# Substitutions in a minibinder against methionine–tRNA ligase

The target is an archaeal methionine–tRNA ligase, possibly a single domain of it.

Target sequence: MISISEFSKLDIRAGVVKSAERVPGTSKLVRLEVDLGELGVRQLVAGIAEEYKPEDIVGKTIIVLANLEPKKIRGVLSQGMLLAAVHDDKPVLLTTDRPVPPGTKVM

Starting binder sequence: NPNAPFTRGGQIRMLAIAKVVRAQARQALKKATGFKRWELKTLLSALEDAIPAAEKALREGDEETAQRTAREQRDTVGNLRKLIKEIQ

In silico complex, binder last:
Amino acid sequence: MISISEFSKLDIRAGVVKSAERVPGTSKLVRLEVDLGELGVRQLVAGIAEEYKPEDIVGKTIIVLANLEPKKIRGVLSQGMLLAAVHDDKPVLLTTDRPVPPGTKVM
Amino acid sequence: NPNAPFTRGGQIRMLAIAKVVRAQARQALKKATGFKRWELKTLLSALEDAIPAAEKALREGDEETAQRTAREQRDTVGNLRKLIKEIQ
Repeated sequence: MISISEFSKLDIRAGVVKSAERVPGTSKLVRLEVDLGELGVRQLVAGIAEEYKPEDIVGKTIIVLANLEPKKIRGVLSQGMLLAAVHDDKPVLLTTDRPVPPGTKVM
Repeated sequence: NPNAPFTRGGQIRMLAIAKVVRAQARQALKKATGFKRWELKTLLSALEDAIPAAEKALREGDEETAQRTAREQRDTVGNLRKLIKEIQ
């Protein structure tokens, strides 16, 4: 179990995918640029290529953990983590059921 | 110095380390759950793709690619070792 204080440390935002492309030389990785409003555009790397074509993600609203420690993956800086429902080890992207501005807090 | 070029010996050692960590990551994946499992799968997939690219570069004497893949393996291995320790 976690406390509300622990959960409150997470900075979760809705963001709009501005661009997406396969990471060269990889089988499963997509590089995304995501508009997070006041937080700016963030680059993410996510293992979703088997389930989502990059061109089909552009313009979608996704949910991002924005304050995860950045890391380099295959030379690409990843500045957060997109959130997905994982069913049978396959990611299903989360979104908002109505339009919201980029960077809207998720609680 | 993290920016220093890898020697050929260093590239070979990095490749050997990457293969050991690949095996450790595959074992950790059997126990991993939640966000740690998902992050582990992402990093392991990156390493699985990087190893054959590094082997090819070394075999063909493609020094530019060999340097790039060695740096990529180092970063990925570092991230994996940290995560595998947290899965314990």

All structures and binding outcomes here are computed, not measured.

## Round 1

When phenylalanine is introduced in place of Glu39 in the starting binder, predicted binding declines. Glu39, on helix 2, forms a salt bridge with target Lys71. The ring rests against that lysine but cannot pair with its charge, which probably explains the decline. Binder Phe35 also loses contact with target Leu83.

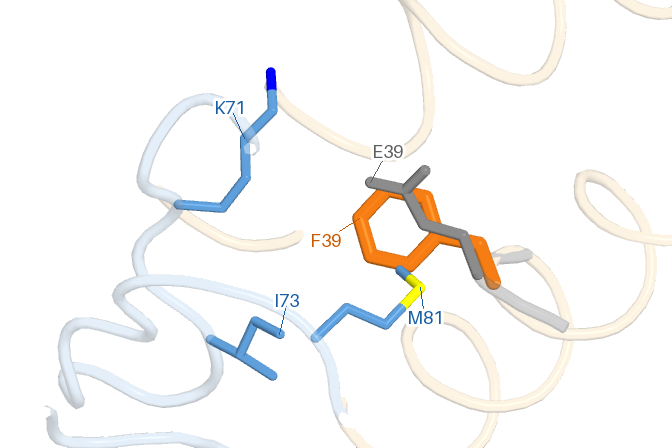
Phenylalanine in place of Glu39 near target Lys71, Ile73 and Met81, with the old side chain gray, the new one orange and target residues blue. In every panel, a dashed line is a polar contact in that particular model; the text counts only contacts that most of the models share.

## Round 2

The variant with leucine in place of Asp75 and arginine in place of Thr76 is modelled as a far weaker binder. The original helix 3 residues only graze target Lys72 and Arg74, respectively. The variant has no reliable pose, but added positive charge may be unwelcome beside these basic residues.

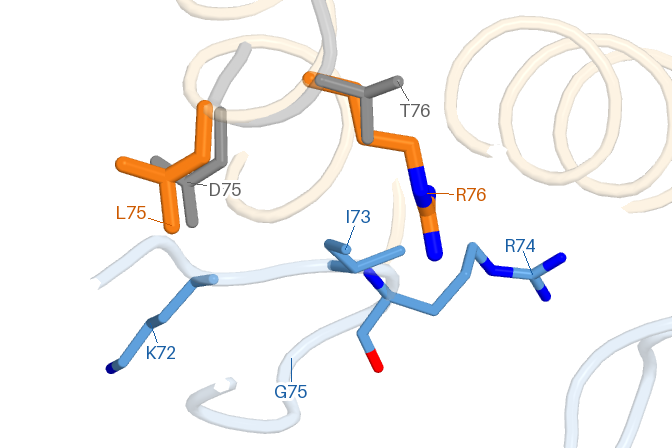
Leucine in place of Asp75 and arginine in place of Thr76, overlaid on the earlier pose near target Lys72 and Arg74.

## Round 3

Carrying asparagine in place of Asp49 and valine in place of Ala50, the binder is expected to attach less firmly. On helix 2, Asp49 touches target Thr26 and hydrogen-bonds to the backbone and side chain of target Ser27, while Ala50 meets target Arg74. The variant cannot be placed confidently, and neither substitution can be blamed alone.

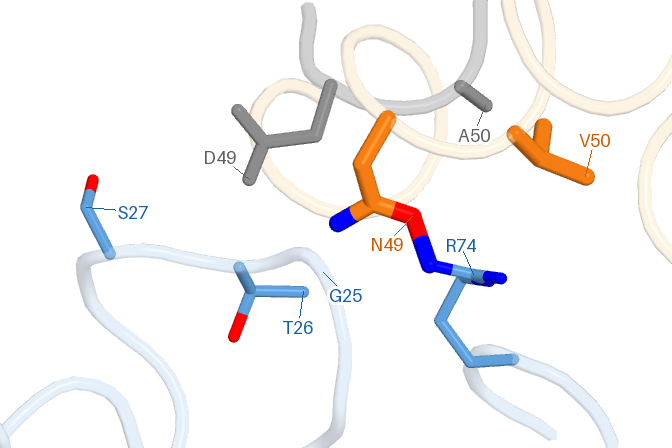
Asparagine in place of Asp49 and valine in place of Ala50, near target Thr26, Ser27 and Arg74.

## Round 4

With leucine in place of Phe35, predicted affinity stays about the same. The helix 2 ring lies against target Met81 and Leu83. Leucine keeps only Met81, while binder Trp38 gains contact with target Gly47. A smaller hydrophobic residue seems tolerable, but the starting sequence remains the best design so far.

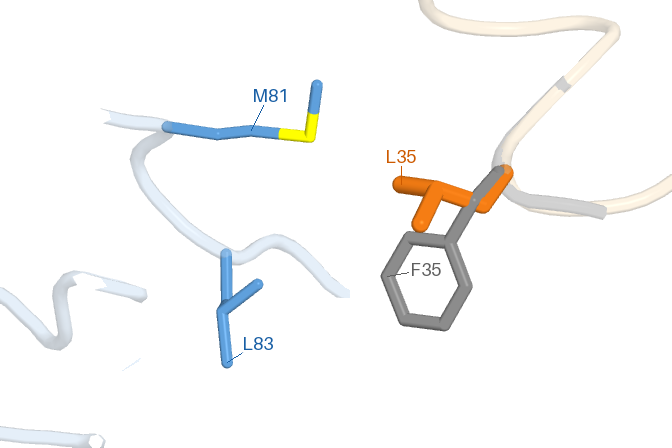
Leucine in place of Phe35, beside target Met81 and Leu83.

## Round 5

With leucine in place of Ala50, computed affinity moves upward. Both residues touch target Arg74, but leucine may cover the arginine's hydrocarbon stem better, outweighing a lost hydrogen bond between that arginine and the backbone of binder Ala46. Leu50 is carried forward.

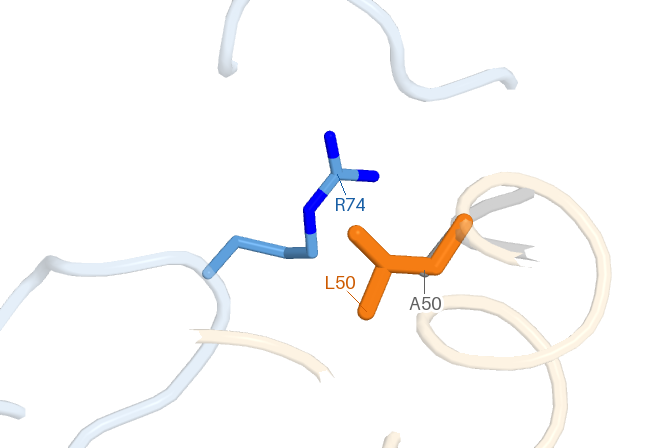
Leucine in place of Ala50, beside target Arg74.

## Round 6

For tyrosine in place of Asp49, the prediction is this: it binds far worse than the best design so far. The ring lies against target Gly25 and Arg74, giving up the hydrogen bonds to target Ser27. Binder Lys41 also loses its bond to the backbone of target Asp89. New contacts elsewhere, with target Leu29 and Gly75, apparently cannot replace these polar interactions.

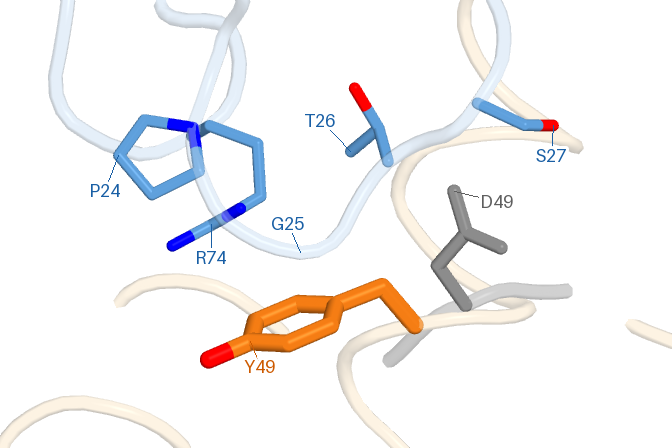
Tyrosine in place of Asp49, near target Gly25, Thr26, Ser27 and Arg74.

## Round 7

When glutamine is introduced in place of Glu72, predicted binding declines. This helix 3 glutamate forms a salt bridge with target Arg74. Glutamine still touches the arginine and hydrogen-bonds to its side chain and backbone, which suggests that the negative charge itself matters.

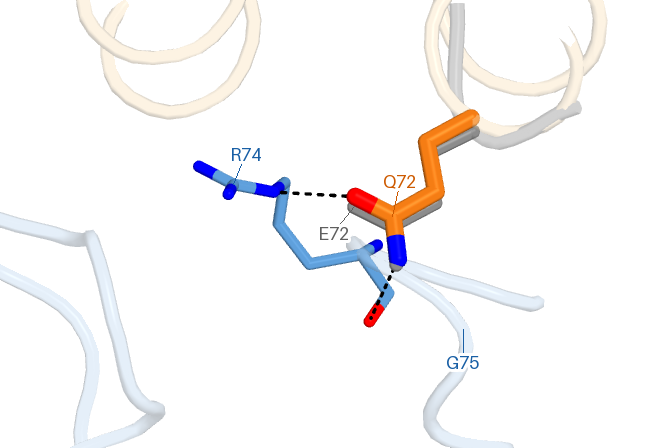
Glutamine in place of Glu72, beside target Arg74 and Gly75.

## Round 8

The variant with phenylalanine in place of Trp38 and isoleucine in place of Thr42 is modelled as a stronger binder. On helix 2, position 38 trades target Pro91 for Met81 and Val86, although binder Phe35 loses its Met81 contact. Ile42 settles against target Ile73, which threonine only brushes. A better hydrophobic fit is plausible, but the credit cannot be divided. Both substitutions are kept.

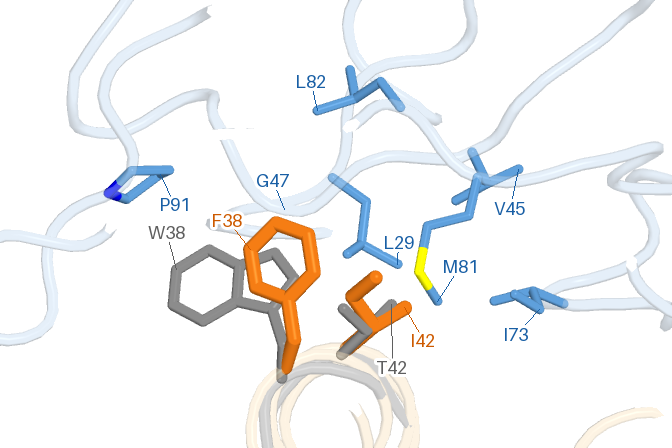
Phenylalanine in place of Trp38 and isoleucine in place of Thr42, near target Ile73, Met81 and Pro91.

## Round 9

Carrying lysine in place of Glu39 and serine in place of Ile42, the binder is expected to attach far less firmly. No dependable pose emerges. The lysine would face target Lys71 with a like charge where there was a salt bridge, and serine offers target Ile73 little hydrophobic surface. Either could hurt.

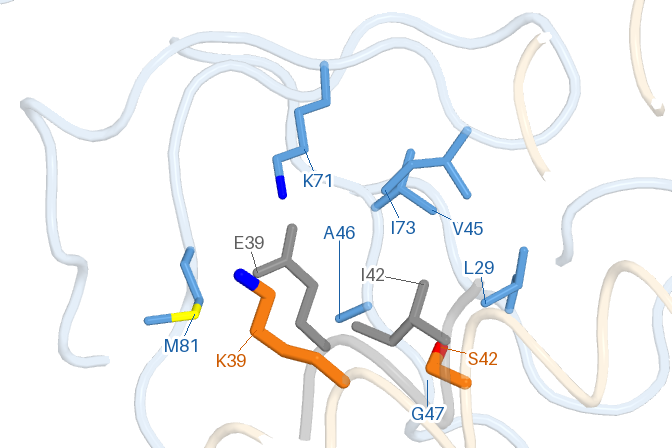
Lysine in place of Glu39 and serine in place of Ile42, near target Lys71, Ile73 and Met81.

## Round 10

With glutamate in place of Lys41 and serine in place of Leu43, predicted affinity goes down sharply. On helix 2, Lys41 holds target Asp89 through a salt bridge and a hydrogen bond to its backbone, while Leu43 rests on target Ile73. Neither replacement keeps a stable contact, and binder Arg37 loses its own bridge to Asp89. Lost charge pairing and lost packing may both contribute.

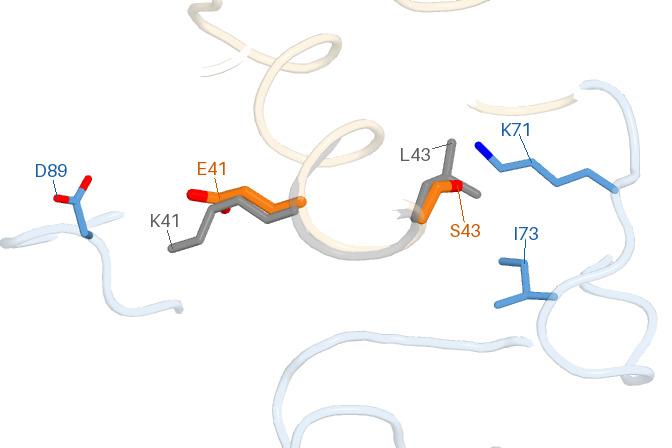
Glutamate in place of Lys41 and serine in place of Leu43, near target Ile73 and Asp89.

## Round 11

With threonine in place of Ile42 and serine in place of Asp49, computed affinity moves far downward. Threonine only skims target Ile73. Serine keeps the contact with target Thr26 but hydrogen-bonds to target Arg74 instead of Ser27. Binder Phe38 also leaves target Val86, and binder Asn79 loses its bond to target Lys72, suggesting a wider loosening.

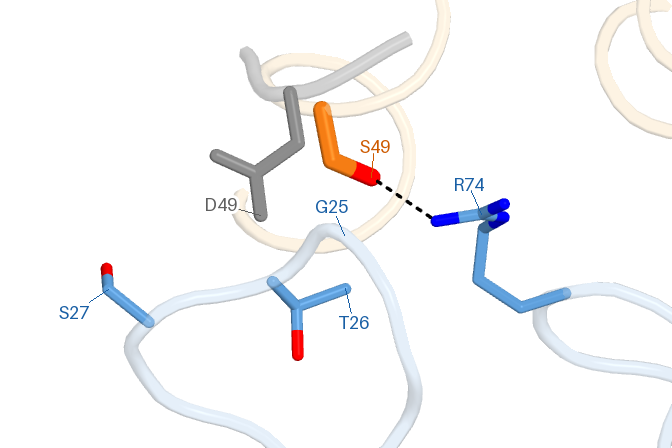
Serine in place of Asp49, near target Thr26, Ser27 and Arg74.

## Round 12

For tryptophan in place of Phe35 and asparagine in place of Asp49, the prediction is much worse binding. Phe35 has only glancing contact with target Met81 and Leu83 at this stage, while Asp49 bonds to target Ser27. Without a trustworthy pose, crowding by tryptophan and weaker bonding by a neutral amide both remain guesses.

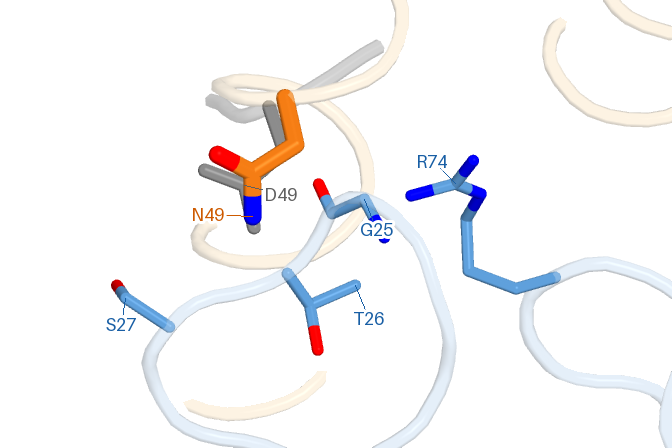
Asparagine in place of Asp49, near target Thr26, Ser27 and Arg74.

## Round 13

When aspartate in place of Glu39 and serine in place of Thr76 enter the best design so far, predicted binding improves. Asp39 keeps the salt bridge to target Lys71 and now touches target Met81. Binder Leu43 and Asp75 gain contacts with target Lys71 and Lys72, respectively, while binder Ile42 leaves target Ile73. The shorter acid may let the helix sit closer. Position 76 has no lasting contact before or after, though its contribution cannot be excluded. Both substitutions are kept.

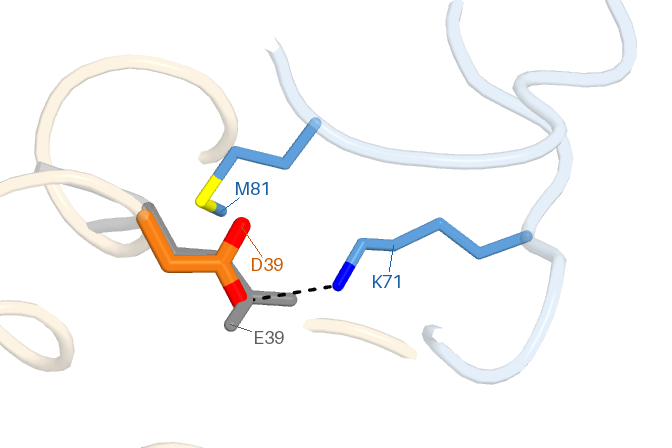
Aspartate in place of Glu39, beside target Lys71 and Met81.

## Round 14

The variant with arginine in place of Asn79 is modelled as a far weaker binder. Like asparagine, this helix 3 arginine touches target Lys71 and bonds to the backbone of target Lys72. However, binder Asp39 separates from target Met81, and binder Leu43 from target Lys71 and Ile73. A bulky cation beside these lysines may disturb the neighboring helix's fit.

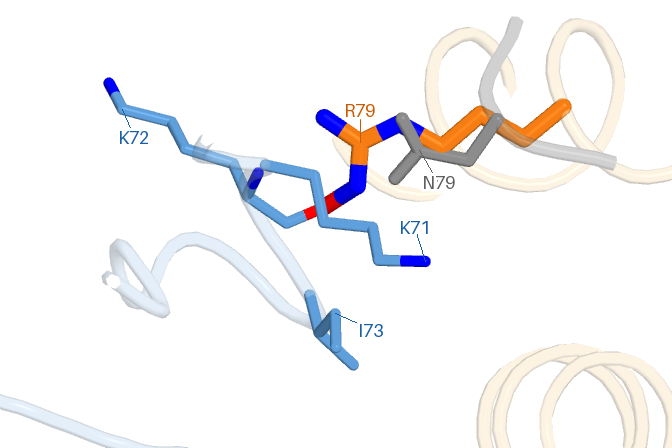
Arginine in place of Asn79, beside target Lys71, Lys72 and Ile73.

## Round 15

Carrying histidine in place of Ser45 and serine in place of Ala46, the binder is expected to attach much less firmly. On helix 2, histidine presses against target Lys28, which Ser45 hardly reaches, and position 46 still meets target Arg74. Binder Asp49 loses its bond to the side chain of target Ser27, perhaps because the substitutions crowd that loop.

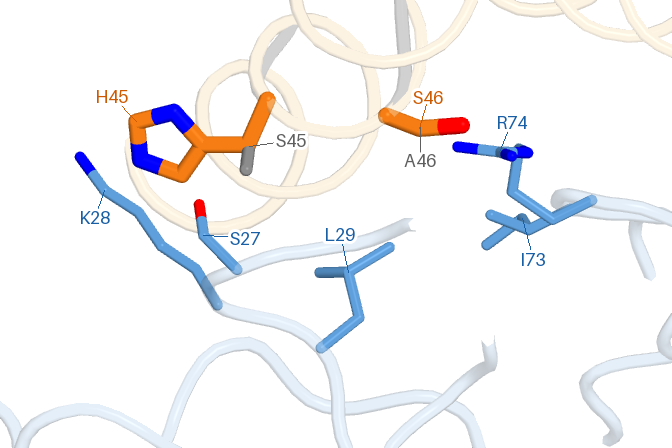
Histidine in place of Ser45 and serine in place of Ala46, near target Ser27, Lys28 and Arg74.

## Round 16

With tyrosine in place of Phe35 and lysine in place of Leu50, predicted affinity drops steeply. Phe35 lies against target Leu83, and Leu50 against target Arg74. The variant's placement is uncertain. Repulsion between lysine and arginine is plausible, but tyrosine's hydroxyl could also be costly.

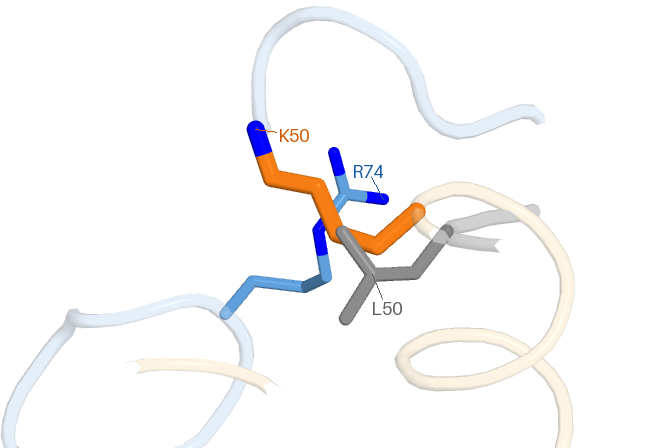
Lysine in place of Leu50, beside target Arg74.

## Round 17

With isoleucine in place of Lys41 and alanine in place of Glu72, computed affinity moves sharply downward. Isoleucine scarcely reaches target Asp89, and alanine lets go of target Arg74, so both salt bridges disappear. Binder Ser45 gains contact with target Leu29, and the backbone of binder Ala46 bonds to Arg74, apparently without making up the loss.

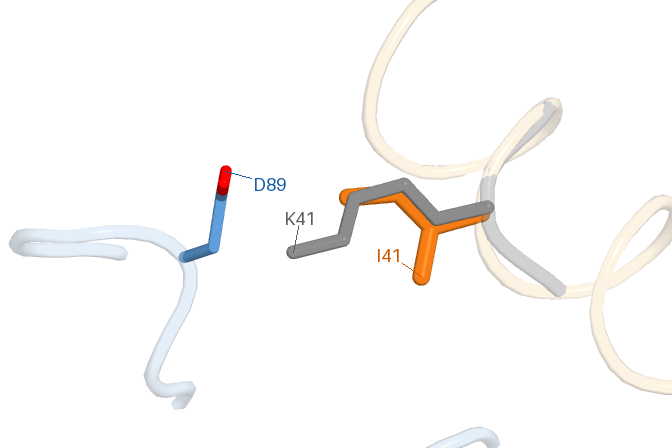
Isoleucine in place of Lys41, beside target Asp89.

## The final design and what the target favors

The best design overall comes from round 13 and is predicted to bind far better than the start. It carries Phe38, Asp39, Ile42, Leu50 and Ser76.

Final sequence: NPNAPFTRGGQIRMLAIAKVVRAQARQALKKATGFKRFDLKILLSALEDLIPAAEKALREGDEETAQRTAREQRDSVGNLRKLIKEIQ

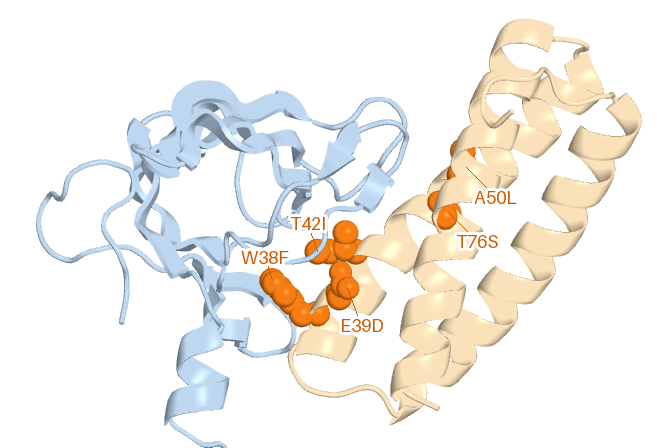
The final complex, with the target pale blue, the binder pale orange and side chains that differ from the start as orange spheres.

The predictions favor complementary charges along binder helices 2 and 3: an acid at 39 for target Lys71, glutamate at 72 for target Arg74, and basic residues at 37 and 41 for target Asp89. They also favor aspartate at 49 for hydrogen bonding to target Ser27. Every variant replacing it fares worse, although only tyrosine is tested alone. At 79, asparagine suits the site by the target's Lys72 backbone much better than arginine.

Around these polar contacts, the models favor hydrophobic binder residues: Leu50 against target Arg74, Leu43 against target Ile73, and Phe38 against target Met81 and Val86, the last tested only together with Ile42. Position 35 accepts phenylalanine or leucine.

The predictions argue against removing salt bridges, placing positive charge beside the target's Lys71–Arg74 stretch, or enlarging positions 45 and 46 together. Extra contacts do not appear to compensate when the bonds to target Ser27 or Asp89 are lost.